# A nanobody against a cacao TF-B3 domain-containing protein

Our target is a TF-B3 domain-containing protein from Theobroma cacao.

Target sequence: MREVFVKKVSTVKDKEKGLRISSKEGNLDLLPKGNCELRVQSESGELDLELIQADGDSCIIRGKGWRDFIRHYDLGATVTLYLDDNGSYKLQAGI

Starting nanobody, numbered sequentially along the chain: QVQLVESGGGLVQPGGSLRLSCAASRSISGFLRVGWYRQAPGKERESVASHHLQATASYADSVKGRFTISRDNAKNTVYLQMNSLKPEDTAVYYCTTFSLSSREESWGQGTQVTVSS

Nothing here was measured: every structure and every effect on binding is a model's prediction.

## CDR3 and the target's R2

We begin with S58→A + L100→H + S101→E + R103→E. The binder's S58 lies against target G34 and hydrogen-bonds to the backbone of N35, while its L100 meets target R2 and L83. Binder S101 grazes that same R2, and binder R103 holds a like charge near it.

Set against the starting sequence, our initial reference, this design is predicted to bind far better, so it becomes the reference. E103 forms a salt bridge with target R2 and a hydrogen bond to target N27. H100 keeps the leucine's contacts and adds a hydrogen bond to the target's D85 backbone. A58 gives up its bond, and E101 stays peripheral. Turning repulsion into attraction plausibly helps, though we cannot credit any single change.

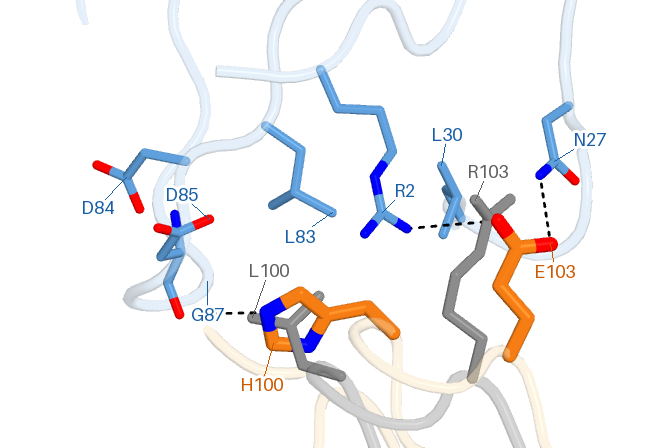
L100→H and R103→E near target R2, N27, L83 and D85, with old side chains in gray, new ones in orange and target residues in blue. In every panel, a dashed line is a polar contact in that particular model; the text counts only contacts that most of the models share.

Next comes F31→L + E101→T. The binder's F31 has no lasting contact with the target, and E101 only brushes target R2. We flag this design as probably tighter than the reference, and both changes carry forward. The new leucine makes no steady contact either, but T101 gains a backbone hydrogen bond to target R2 and rests against target D85, as H100 now does. A small, neutral residue may sit more comfortably beside that aspartate than a glutamate would. Notice that the gain comes even though E103 loses its salt bridge.

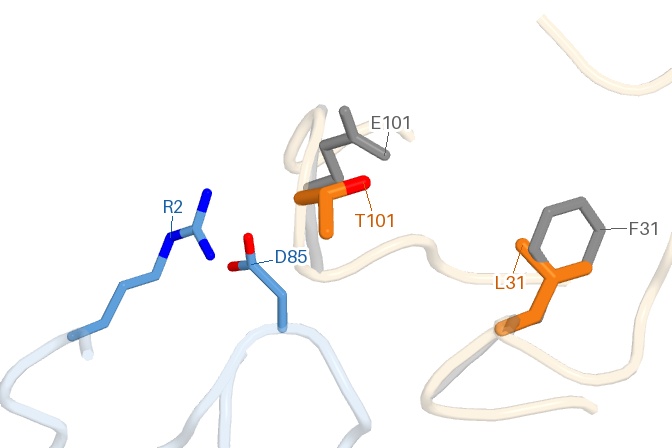
E101→T and F31→L, shown with target R2 and D85.

## Around the target's D29 and L30

Now take L32→D + T101→I. The binder's L32 nestles against target L30 and L83, and T101 has the contacts we just saw. Following these changes, the modelled complex is much less stable, so we keep the reference. D32 leaves both leucines and merely skims target G87, while I101 loses the bond to target R2. A carboxylate is a poor partner for a hydrocarbon patch, although either change could be responsible. E103 regains its salt bridge, which is evidently not enough.

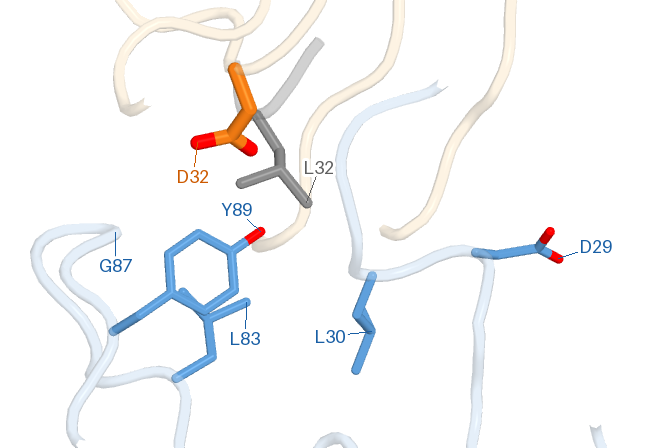
L32→D among target D29, L30, L83, G87 and Y89.

Consider R33→Y + L53→E + A58→H + T101→Y. The binder's R33 hydrogen-bonds to the target backbone at D29 and L31 and lies along target K33. Binder L53 lightly contacts target L38, N86, G87 and Y89, A58 rests on target G34, and T101 sits by target R2 and D85. Under these changes, predicted affinity moves sharply downward, and none is kept. The model finds no dependable bound arrangement, so we have no new contacts to read. Crowding and lost hydrogen bonds are both possible causes.

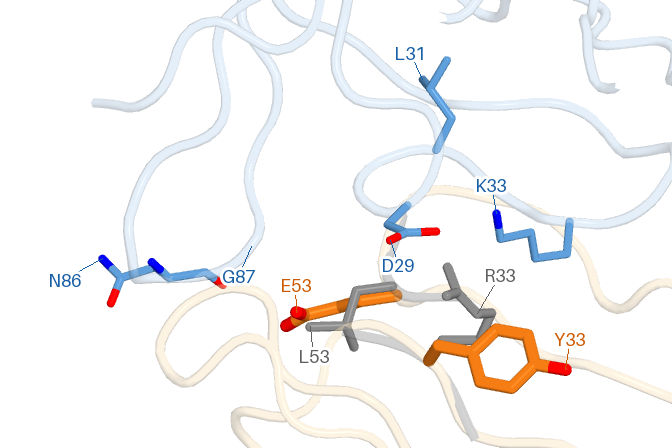
R33→Y and L53→E, with the variant laid onto the reference pose, near target D29, L31, K33, N86 and G87.

We turn to A57→G + F98→L. The binder's A57 grazes target N35, and its F98 presses against target D29 and L30. With this pair, the binder appears in the prediction to hold the target much less tightly, and the reference stands. Its placement is again uncertain. Glycine may loosen CDR2, or leucine may cover too little of the surface the ring occupied.

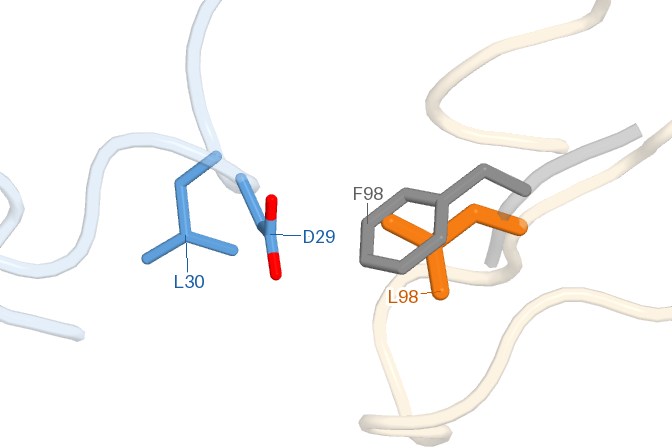
F98→L beside target D29 and L30.

F98→A alone tests that ring's contact with target D29 and L30. Compared with the reference, its computed binding is far inferior, and we set it aside. No reliable complex emerges, but this time we can assign the loss to one position. The phenyl ring probably supplies packing that a methyl group cannot replace.

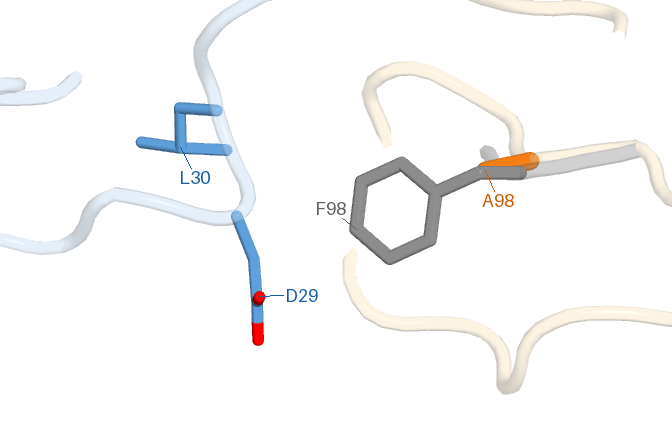
F98→A beside target D29 and L30.

## CDR2 and the target's strands

Here is R33→N + H52→F + L53→Y + T56→I. Binder R33 bonds to the target backbone, and L53 sits at the edge of the contact. Binder H52 touches target L31 and P32 and hydrogen-bonds to target Y89, while T56 pairs backbone to backbone with target E37. We flag this design as probably far looser than the reference, and drop it. The model cannot place it convincingly, and with several polar side chains altered together, the cause stays open.

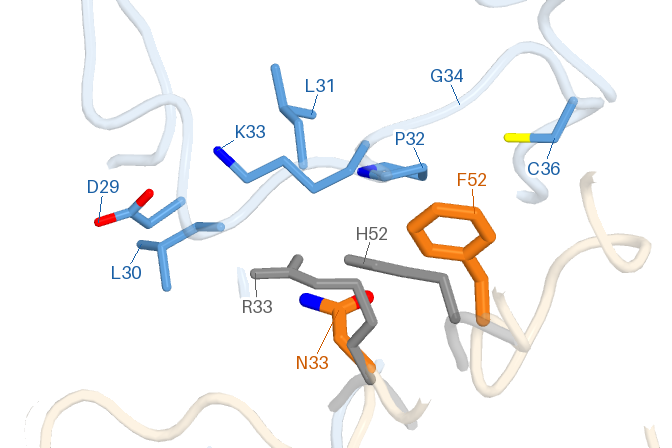
H52→F and R33→N, with the variant laid onto the reference pose, along the target from D29 to G34 and at C36.

The next design is H52→F + L53→R + T56→S + H100→L. The three CDR2 residues start with the contacts just described, and H100 touches target L83 and D85, bonding to the latter's backbone. Following these changes, the complex is predicted to be much less stable, so the reference stays.

S56 preserves the bonds to target E37, and R53 reaches the backbone of target N86. However, F52 loses the bond to target Y89, and L100 loses the one to target D85. Binder L32 also slips off target L30, and binder R33 loses its hold on target L31 and K33. That disturbance of CDR1 may outweigh the new contacts.

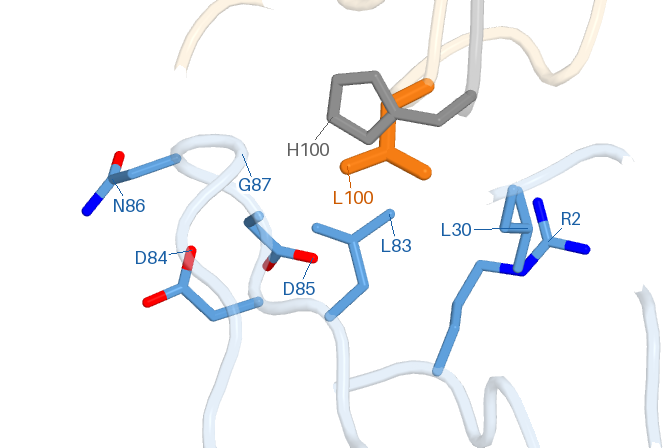
H100→L near target R2, L30 and the stretch from L83 to G87.

## CDR1 and the target's D29 to K33

R33→G removes the binder side chain that bonds to the backbone of target D29 and L31, along with its positive charge near target K33. Under this change, modelled affinity falls steeply, and we keep arginine. No trustworthy pose remains. The arginine's bonds and packing appear to be worth more than any repulsion costs, though glycine's flexibility could also contribute.

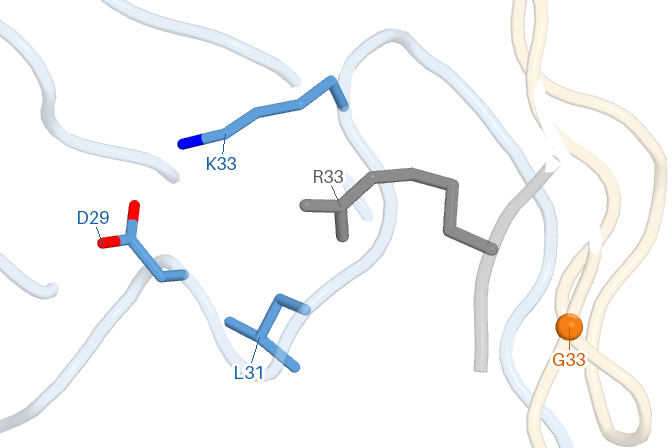
R33→G beside target D29, L31 and K33.

Next door, L32→Y replaces the binder leucine that lies against target L30 and L83. With tyrosine, the binder is expected to hold the target far less tightly, so leucine stays. The model settles on no clear binding arrangement. Together with the earlier aspartate, this suggests a snug hydrophobic site that tolerates neither charge nor a bulky ring.

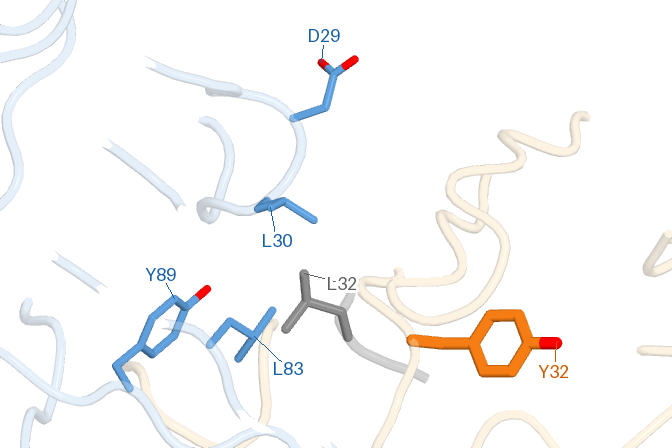
L32→Y among target D29, L30, L83 and Y89.

R33→H again replaces the arginine that spans target D29, L31 and K33. Set against the reference, this variant is predicted to be far inferior, and it is not retained. H33 still lies against target K33 but makes neither backbone bond, and new contacts from binder Q54 to target G87 and S88 do not compensate. Histidine probably lacks the reach and hydrogen-bond donors of arginine.

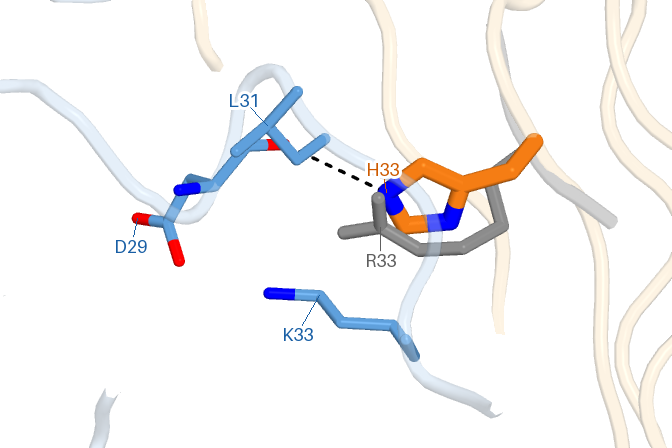
R33→H beside target D29, L31 and K33.

Now we combine R33→Y + F98→L, altering the binder's bonds to target D29 and L31 and its ring contact with target D29 and L30. The prediction flags this pair as probably much looser, leaving the reference in place. There is no credible pose to inspect, but the result agrees with the sensitivity of each position when changed alone.

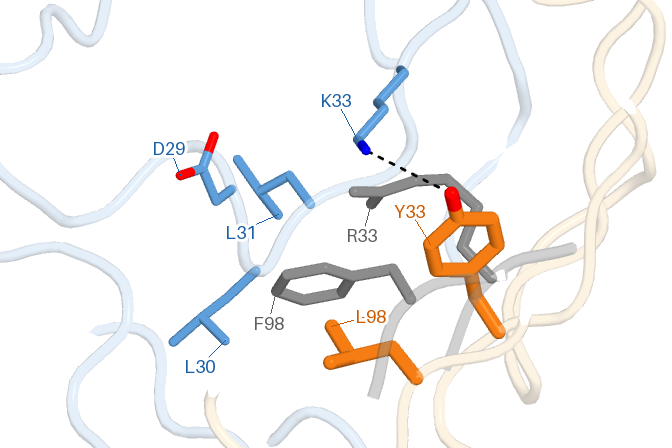
R33→Y and F98→L near target D29, L30, L31 and K33.

## CDR2, CDR3 and the target's L83 to Y89

Take H52→E + L53→Y. The binder's H52 meets target L31, P32 and Y89, and L53 skims the target around N86 and G87. Following this pair, the computed complex is far less stable, and we discard it. Its geometry is unresolved. A charge in largely nonpolar surroundings could be costly, as could the extra bulk of tyrosine.

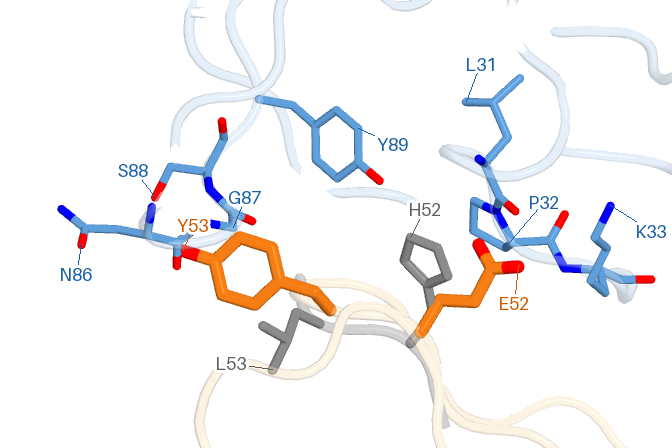
L53→Y and H52→E, with the variant laid onto the reference pose, near target L31 to K33 and N86 to Y89.

L53→Y + F98→W enlarges both that lightly touching leucine and the ring against target D29 and L30. Under these changes, expected affinity drops a long way, so neither is adopted. The model offers no firm placement. Either ring may be too large, and because position 53 has never changed alone, we cannot say which.

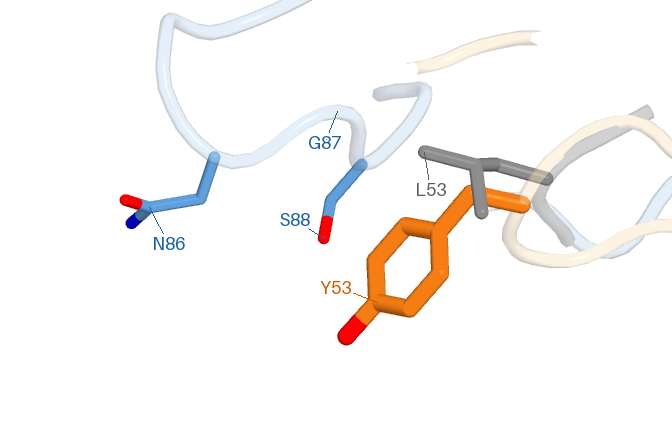
L53→Y near target N86, G87 and S88.

H52→A trims away the binder ring that touches target L31 and P32 and hydrogen-bonds to target Y89. With alanine, the binder is predicted to hold the target more tightly, and this becomes the reference. A52 keeps only the contact with target P32, but binder A55 now reaches that proline too. Perhaps the smaller side chain lets CDR2 settle closer, which would be worth more than the lost hydrogen bond.

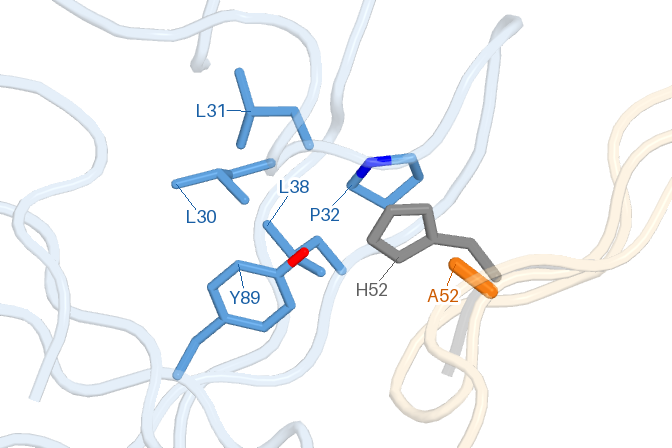
H52→A among target L30, L31, P32, L38 and Y89.

From there we try A52→V + H100→L + T101→A + E103→S. Binder A52 touches target P32, H100 bonds to target R2 and D85, T101 contacts both as well, and E103 bonds to target N27. Against the reference, the predicted binding is far inferior, and the changes are dropped. V52 reaches target Y89, but binder A55 leaves target P32. L100 loses the bond to target D85, A101 only brushes target R2, and S103 bonds to that arginine in place of N27. Weaker CDR3 contacts and renewed bulk in CDR2 may both contribute.

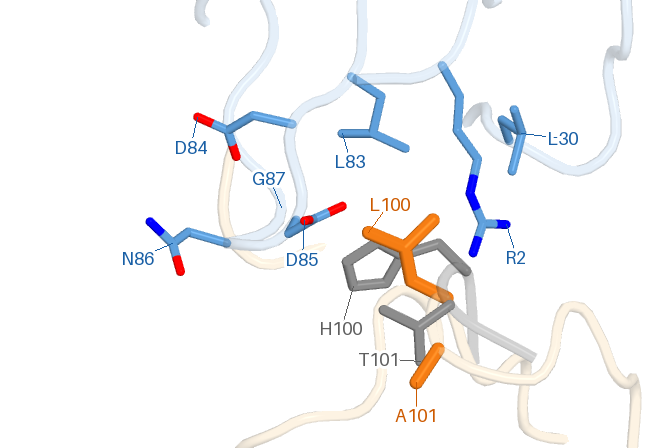
H100→L and T101→A near target R2, L30 and L83 to G87.

## What this target wants

The best design overall carries F31→L + H52→A + S58→A + L100→H + S101→T + R103→E, and is predicted to bind far better than the start, with a confidently modelled interface.

Its sequence is: QVQLVESGGGLVQPGGSLRLSCAASRSISGLLRVGWYRQAPGKERESVASHALQATAAYADSVKGRFTISRDNAKNTVYLQMNSLKPEDTAVYYCTTFSHTSEEESWGQGTQVTVSS

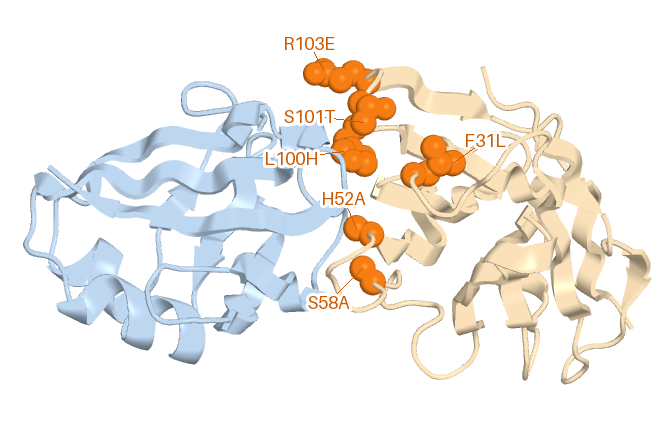
The whole final complex, with the target in pale blue, the binder in pale orange and side chains that differ from the start as orange spheres.

The predictions favor keeping three binder anchors, each supported by a single change: leucine at 32 against target L30 and L83, arginine at 33 for the target backbone at D29 and L31, and phenylalanine at 98 over target D29 and L30. In CDR2, they favor a small alanine at 52 beside target P32, with binder Q54 and T56 pairing along the target backbone at R39 and E37. In CDR3, they favor histidine at 100 and threonine at 101 near target R2 and D85, and glutamate at 103 by target N27, although that evidence comes from combined changes.

They argue against charge or bulk at binder position 32, replacing the arginine at 33, shrinking the ring at 98 and, more tentatively, placing a positive charge near target R2. Above all, they favor a close fit, even where it costs a hydrogen bond.